Scientist: A tryptophan on one helix of our target, an endonuclease from Hyphomonadaceae, sits against the CDR2 loop of a nanobody.

The target is MSQGLFLGPSSKSRHVTPRRIKLNSGNHTQGNRILAKYDFIACYILANRKNGTLYTGVTSDLFQRMEQHKLRKGSMFAAKYGCDRLVWFARFPEMAPALQRESTIKGWPRRWKINLIEEHNPDWNDLSAQLSEYGW

The starting nanobody is QVQLVESGGGLVQAGGSLRLSCVVSGSVSRIFAMGWYRQAPGKQRELVAAILSRGDTNYVDSVKGRFTISKDNAKKTVYLQMNSLKPEDTADYFCNLMGLSLIGDDVWGQGTQVTVSS

Modelled complex:
Amino acid sequence: MSQGLFLGPSSKSRHVTPRRIKLNSGNHTQGNRILAKYDFIACYILANRKNGTLYTGVTSDLFQRMEQHKLRKGSMFAAKYGCDRLVWFARFPEMAPALQRESTIKGWPRRWKINLIEEHNPDWNDLSAQLSEYGW
Amino acid sequence: QVQLVESGGGLVQAGGSLRLSCVVSGSVSRIFAMGWYRQAPGKQRELVAAILSRGDTNYVDSVKGRFTISKDNAKKTVYLQMNSLKPEDTADYFCNLMGLSLIGDDVWGQGTQVTVSS
Repeated sequence: MSQGLFLGPSSKSRHVTPRRIKLNSGNHTQGNRILAKYDFIACYILANRKNGTLYTGVTSDLFQRMEQHKLRKGSMFAAKYGCDRLVWFARFPEMAPALQRESTIKGWPRRWKINLIEEHNPDWNDLSAQLSEYGW
Repeated sequence: QVQLVESGGGLVQAGGSLRLSCVVSGSVSRIFAMGWYRQAPGKQRELVAAILSRGDTNYVDSVKGRFTISKDNAKKTVYLQMNSLKPEDTADYFCNLMGLSLIGDDVWGQGTQVTVSS
């Protein structure tokens, strides 16, 4: 994940234009859930509703970032359009590949973002309540 | 472990053609998409063309009508046919594989250089 965060996506409102499989929990886990010690680096997609406005972001700590989004402090764009439902994410061991994934998804047509979401989340459920099951 | 090996880059005159190949080796779980991206010096890496495992394709506007992405599942290969090449197409071209895992483990190739002379 990131320390020092490359804060570009989370600090910008420029994108108007908008499962449950336990990740290898032993891969980066020391059996400890202290977020400051073990980051949850992720690329993610928020929506305001099913088939609604999409926001793509990246973060070094998805737990903390979702708290910020729920309080409308995550990004100006997400706050403006009410995007606080976590509809998709992928976890990364490093910020660099997470940033690349974000750039990739931002370049996709909307239909492809929807396809990605619906592969594992066809009902666009808010996955934020389940993050502890994906954490390490 | 999955590896992507690109080939087919080179020097070509404007108006010419090249065919890039990306061979997938190793054990591959479910694939969501594969694609070609390019990066010119001092620029950000950008999508050129992508193909979903289900066959749907997408292209950046500047290459529509000139480039065609395709795949051969038996050879585990994705192709980019590049016609009517322009100097603006000069870049490193990278193959990408995006799987369906929630572990973000995109695979990228090492890149193949395409240089289009005027």

Colleague: Every structure and change in binding here is computed, with nothing measured. Numbering runs sequentially along each chain, without an antibody scheme. That tryptophan is the target's Trp112. Mutations are always in the binder, and the residues they touch are the target's.

Scientist: Start in CDR3. Ser101 has no steady contact, while Leu102 rests on the target's Phe89 and Tyr134 and makes a backbone hydrogen bond with Arg91. How does predicted affinity change with Ser101→Arg and Leu102→Gly?

Colleague: It falls sharply, and no convincing complex forms. Glycine removes a hydrophobic side chain and loosens the backbone, which may explain it, though the arginine could contribute.

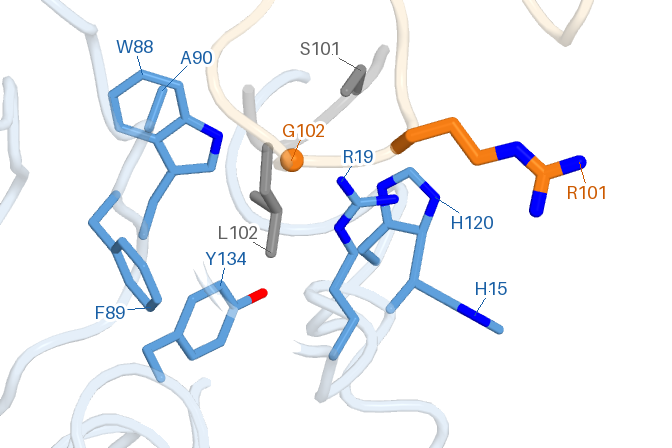
Leu102→Gly and Ser101→Arg near the target's Phe89, Tyr134 and His120, with old side chains gray, new ones orange and target residues blue. These views use one predicted model apiece and draw its polar contacts as dashes; only those that persist from model to model count as bonds in the text.

Scientist: Met98 lies against the target's Arg101 and Trp108, and Ile103 grazes Arg91 and Trp136. After Met98→Phe, Leu102→Val and Ile103→Thr, how well does the nanobody bind?

Colleague: Probably far less well, with no reliable pose. Valine may be too short for the aromatic patch, but any of these mutations could be responsible.

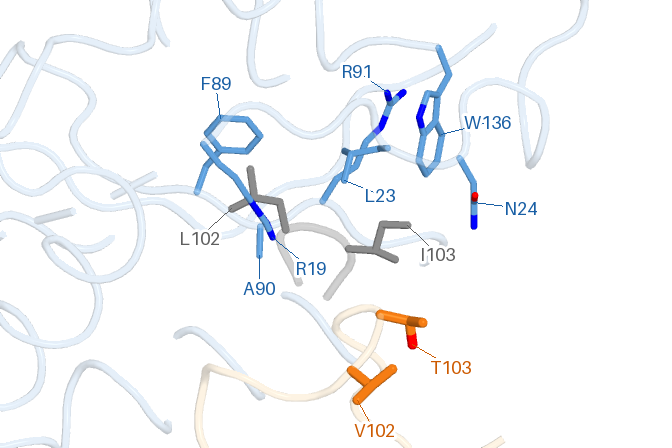
Leu102→Val and Ile103→Thr, overlaid on the earlier pose, near the target's Phe89, Arg91 and Trp136.

Scientist: Leu52 in CDR2 touches the target's Trp112, and Gly104 in CDR3 pairs backbones with Arg91. Do Leu52→Phe, Leu102→Ile and Gly104→Glu gain affinity?

Colleague: No, predicted affinity drops steeply, and the binder's placement is uncertain. Altering both residues that pair with Arg91 might disturb that backbone arrangement.

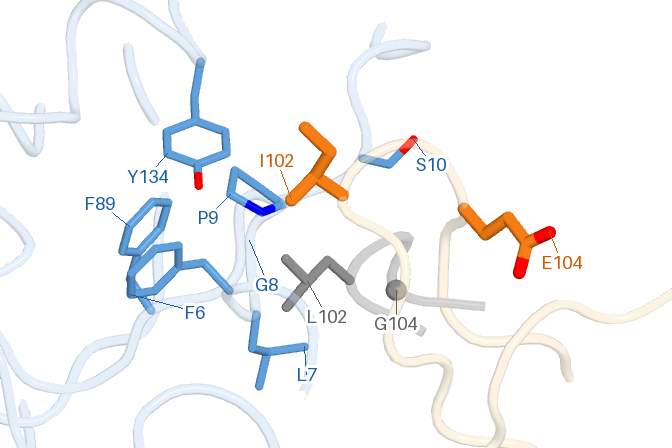
Leu102→Ile and Gly104→Glu, with the target's Phe89, Tyr134 and residues Phe6 to Ser10.

Scientist: Asn58 in CDR2 meets the target's Pro109 and Trp112. Do Asn58→Ile, Met98→Glu and Ile103→Tyr cost us any binding?

Colleague: Yes, much of the predicted binding is lost. Without a trustworthy pose, the contacts cannot say which mutation matters.

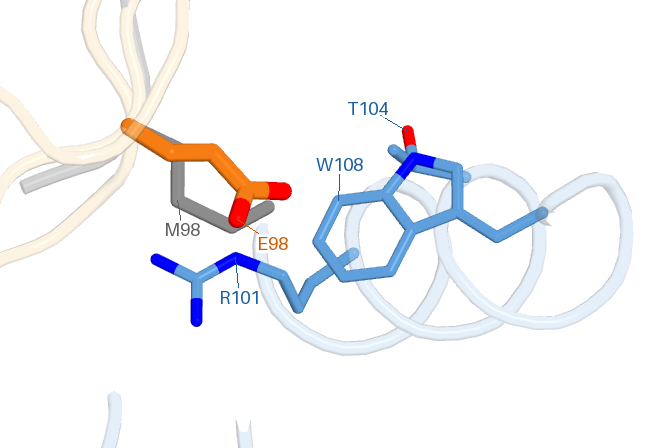
Met98→Glu, overlaid on the earlier pose, beside the target's Arg101, Thr104 and Trp108.

Scientist: Ile51 only brushes the target's Trp112. Describe the change in predicted affinity from Ile51→Val, Leu52→Phe and Met98→Val.

Colleague: It plunges, leaving no dependable pose. Phenylalanine might crowd Trp112, or valine might fall short of methionine's reach toward the target's Trp108.

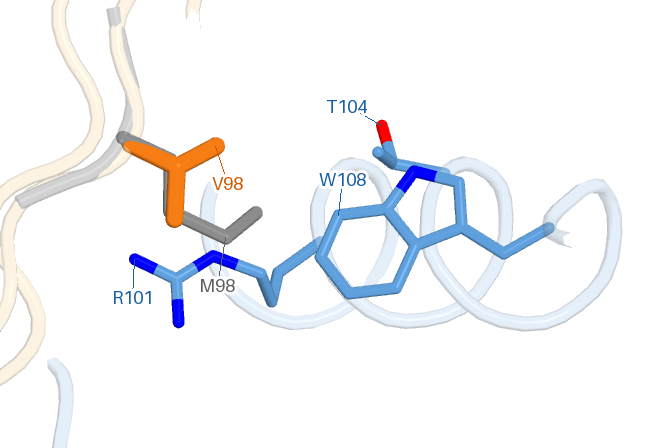
Met98→Val, overlaid on the earlier pose, beside the target's Arg101, Thr104 and Trp108.

Scientist: Ala50 sits against the target's Trp112, and Asp106 in CDR3 forms a salt bridge with its Arg101. How does binding look after Ala50→Ile, Ser101→Thr and Asp106→Ala?

Colleague: Probably much weaker, and the model settles on no clear pose. Alanine cannot keep the salt bridge, and isoleucine may be too bulky beside Trp112. The starting nanobody remains the running best.

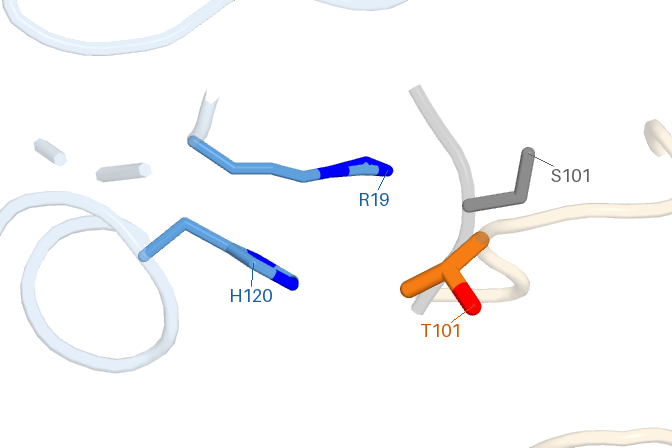
Ser101→Thr, overlaid on the earlier pose, near the target's Arg19 and His120.

Scientist: Arg54 in CDR2 has no stable partner, and Leu102 still lies on the target's Phe89 and Tyr134. Are Arg54→Lys and Leu102→Phe gain-of-affinity mutations?

Colleague: Together, yes: predicted affinity improves, and this becomes the running best. Lys54 forms a salt bridge with the target's Glu119. Phe102 keeps leucine's contacts and also reaches Ile21, so a ring plausibly fills that hydrophobic patch better. Either could supply the gain.

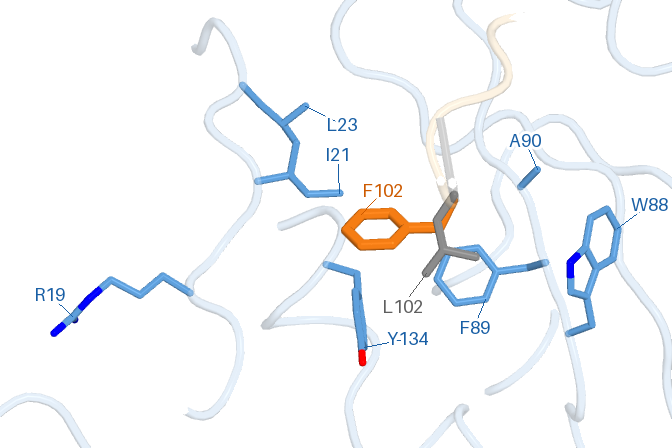
Leu102→Phe among the target's Ile21, Phe89 and Tyr134.

Scientist: Thr57 skims the target's Trp112, which Ala50 and Asn58 also touch. Do Ala50→Gly, Thr57→Glu and Asn58→His cost us anything?

Colleague: No, predicted binding increases, so all three join the running best. The pose shifts: Gly50 hardly touches the target's Trp112, His58 lies against Pro109 and Trp112, and Glu57 hydrogen-bonds to Arg111 through its backbone. The binder's Leu52 gains contact with Asn115, although its Arg30 loses a salt bridge to Glu119. Removing alanine's methyl may let CDR2 settle differently around the tryptophan.

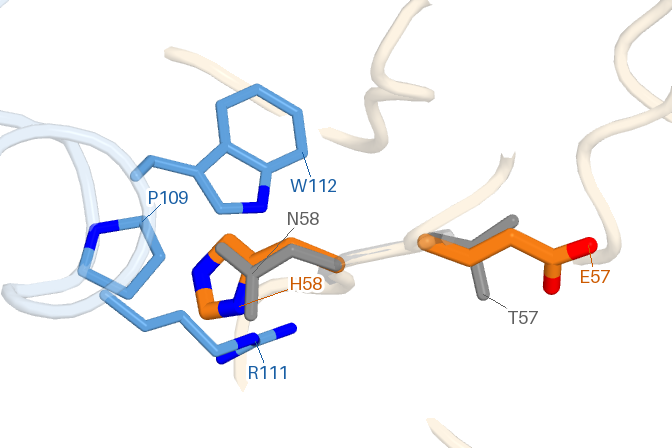
Asn58→His and Thr57→Glu beside the target's Pro109, Arg111 and Trp112, with the old binder overlaid on the new pose.

Scientist: In CDR1, Ser29 grazes the target's Leu7, and Phe32 nestles among its Trp108, Asn115, Leu116 and Glu119. Ser53 in CDR2 hydrogen-bonds to the backbone of Leu5. What happens to predicted affinity with Ser29→Leu, Phe32→Tyr and Ser53→Thr?

Colleague: It falls a long way, with no credible pose. Tyrosine's hydroxyl may not fit phenylalanine's snug site, though the other mutations remain suspects.

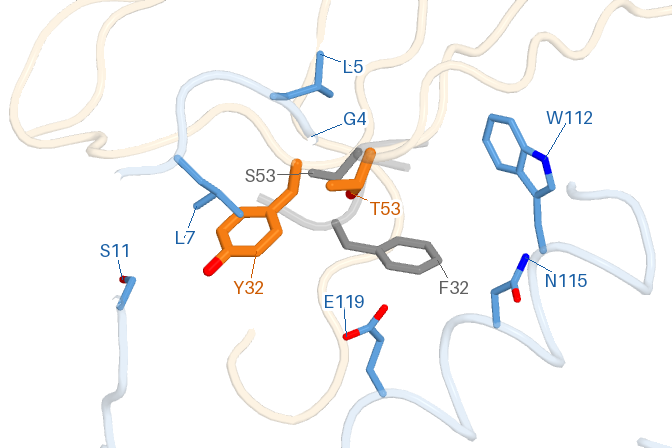
Phe32→Tyr and Ser53→Thr, overlaid on the earlier pose, near the target's Leu5, Asn115 and Glu119.

Scientist: Asp56 in CDR2 has a salt bridge with the target's Arg111 and a hydrogen bond to Trp112. Phe102 now touches Val16, Phe89 and Tyr134. After Asp56→Phe and Phe102→Gln, how well does it bind?

Colleague: Probably less well. Phe56 still leans on Arg111 but loses both polar interactions. Gln102 keeps the backbone pairing and hydrogen-bonds to Tyr134, yet leaves Val16 and Phe89. One new hydrogen bond apparently cannot repay the lost charge pair and hydrophobic contact.

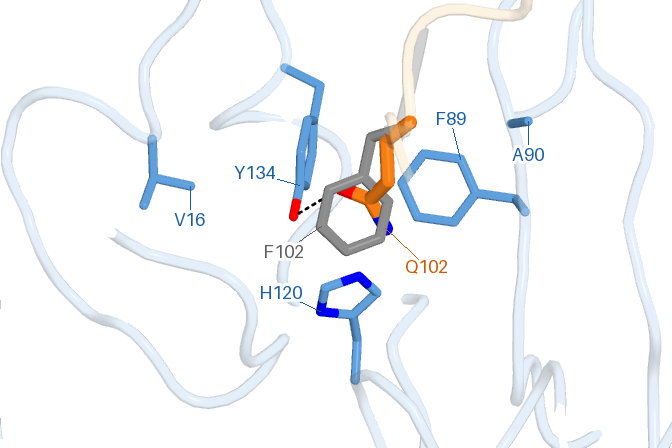
Phe102→Gln near the target's Val16, Phe89 and Tyr134.

Scientist: Leu100 in CDR3 touches the target's Glu119 and His120, and Gly104 still pairs with Arg91. Do Leu100→Trp and Gly104→Asn raise affinity?

Colleague: No, they reduce predicted affinity greatly. Trp100 trades Glu119 for Val16. Asn104 keeps the pairing, touches Phe92 and hydrogen-bonds to the target's Arg101. Meanwhile, the binder's Phe32 loses Glu119 and its Met98 loses Thr104. The added bulk may displace neighbors, but the contacts don't fully explain so large a drop.

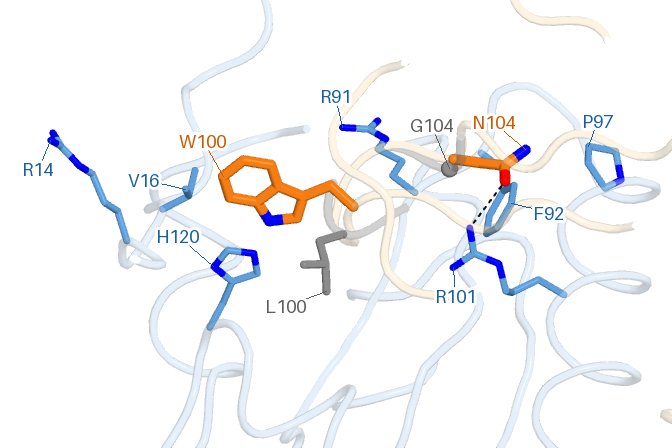
Gly104→Asn and Leu100→Trp, with the target's Val16, Arg91, Phe92, Arg101 and His120.

Scientist: Gly50 and Ser101 make only glancing contact with the target's Trp112 and Ala90, respectively, while Ser53 holds Leu5. Is there a binding cost to Gly50→Phe, Ser53→Gln and Ser101→Ala?

Colleague: Yes, a heavy predicted one, and no well-defined complex emerges. Crowding at position 50 would fit the earlier isoleucine design, although both designs also replace Ser101.

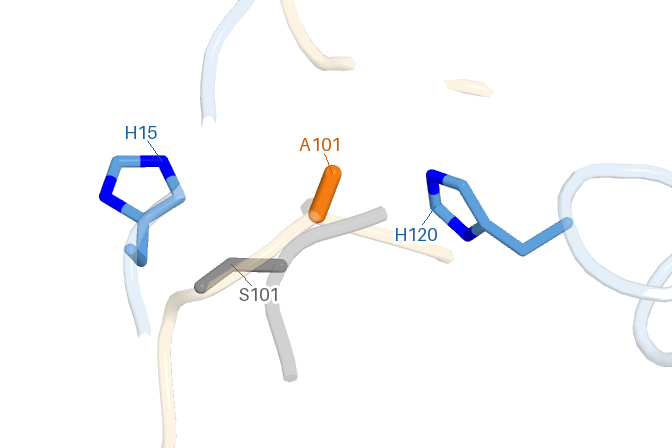
Ser101→Ala, overlaid on the earlier pose, near the target's His15 and His120.

Scientist: Leu52 now touches the target's Trp112 and Asn115, and Gly104 offers only backbone. Describe the effect of Leu52→Asn and Gly104→Ser on predicted affinity.

Colleague: It falls. Ser104 keeps the Arg91 pairing and adds the target's Phe92, but Asn52 loses Asn115. The pose shifts, making some contacts while breaking the hydrogen bonds from the binder's Asp56 to Trp112 and Glu57 to Arg111. Leucine may seat CDR2 better than a polar residue does.

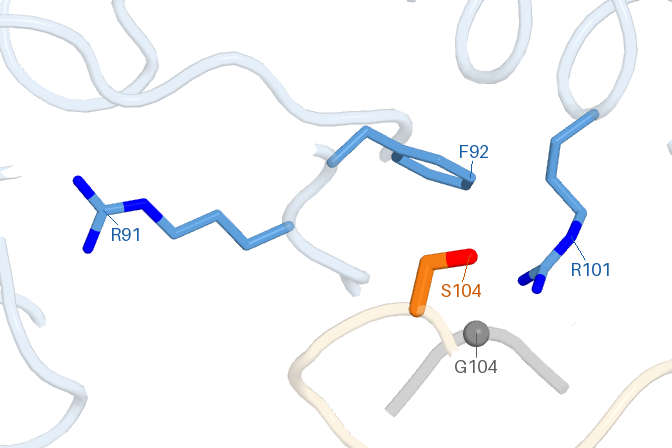
Gly104→Ser near the target's Arg91, Phe92 and Arg101.

Scientist: Ser53 rests on the target's Leu5 and bonds to its backbone, and Met98 touches its Arg101, Thr104 and Trp108. How well does it bind after Ser53→Asn and Met98→Glu?

Colleague: Probably better, making this the running best. Asn53 keeps the hydrogen bond and rests on the target's Gly4. Glu98 gives up Thr104 but stays against Arg101 and Trp108, adding a salt bridge to the arginine. Charge pairing plausibly helps. The earlier loss with Met98→Glu may therefore reflect its companion mutations or the different background.

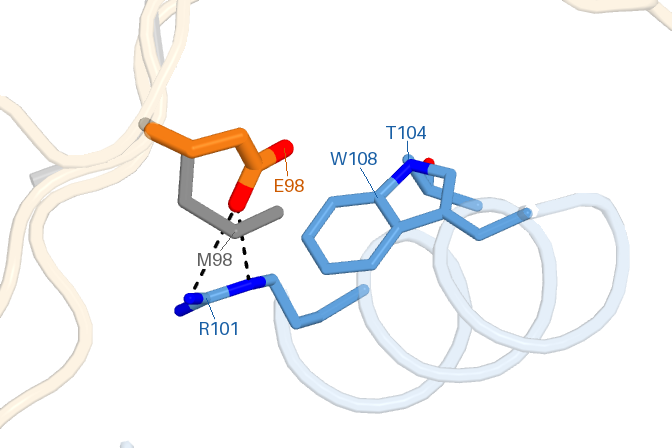
Met98→Glu beside the target's Arg101, Thr104 and Trp108.

Scientist: With Asn53 on the target's Gly4 and Leu5, and Leu100 on its Glu119 and His120, do Asn53→Gln and Leu100→Asn gain affinity?

Colleague: No, predicted affinity is about unchanged, so neither is kept. Gln53 retains the Leu5 hydrogen bond, and Asn100 adds hydrogen bonds to the target's Trp88, Glu119 and Leu116 backbone. However, the binder's Lys54 and Phe32 lose their Glu119 interactions. Gains and losses seem to cancel.

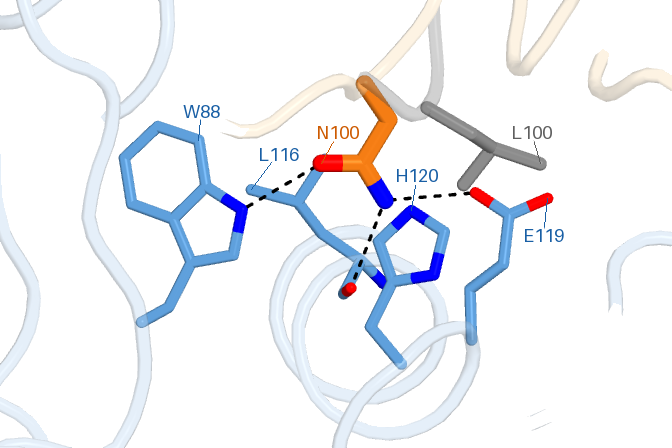
Leu100→Asn among the target's Trp88, Leu116, Glu119 and His120.

Scientist: Which design is best overall?

Colleague: The one carrying Ala50→Gly, Ser53→Asn, Arg54→Lys, Thr57→Glu, Asn58→His, Met98→Glu and Leu102→Phe. It has a confidently modelled interface and is predicted to bind far better than the start.

Its sequence is QVQLVESGGGLVQAGGSLRLSCVVSGSVSRIFAMGWYRQAPGKQRELVAGILNKGDEHYVDSVKGRFTISKDNAKKTVYLQMNSLKPEDTADYFCNLEGLSFIGDDVWGQGTQVTVSS

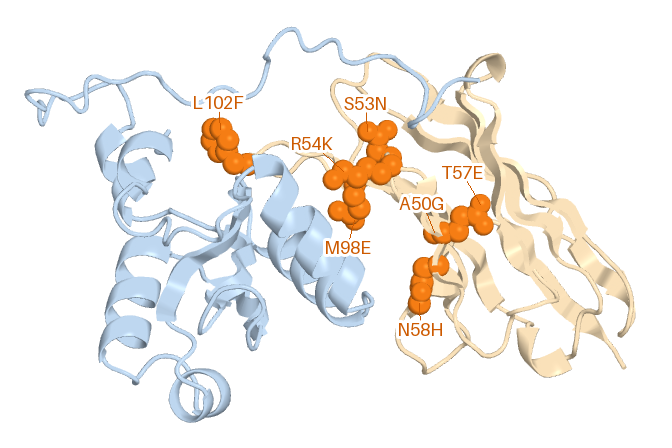
The final complex, with the target pale blue, the binder pale orange and side chains that differ from the start as orange spheres.

Scientist: What does this target want from a binder?

Colleague: The predictions favor hydrophobic contacts flanked by charge pairs. Around the target's Trp112, they favor a tiny residue at binder position 50, leucine at 52 and histidine at 58. The binder's Phe32 fills the site beside Leu116, and its Phe102 covers Phe89 and Tyr134, while the backbones of 102 and 104 pair with Arg91. Binder acids at 56, 98 and 106 meet the target's Arg111 and Arg101, Lys54 meets its Glu119, and an amide at 53 bonds to the Leu5 backbone.

They disfavor bulk at binder positions 50 and 100, replacing Gly104, small or polar residues at 102, and removing the acids at 56 or 106. Because every design combines mutations, each preference is an inference.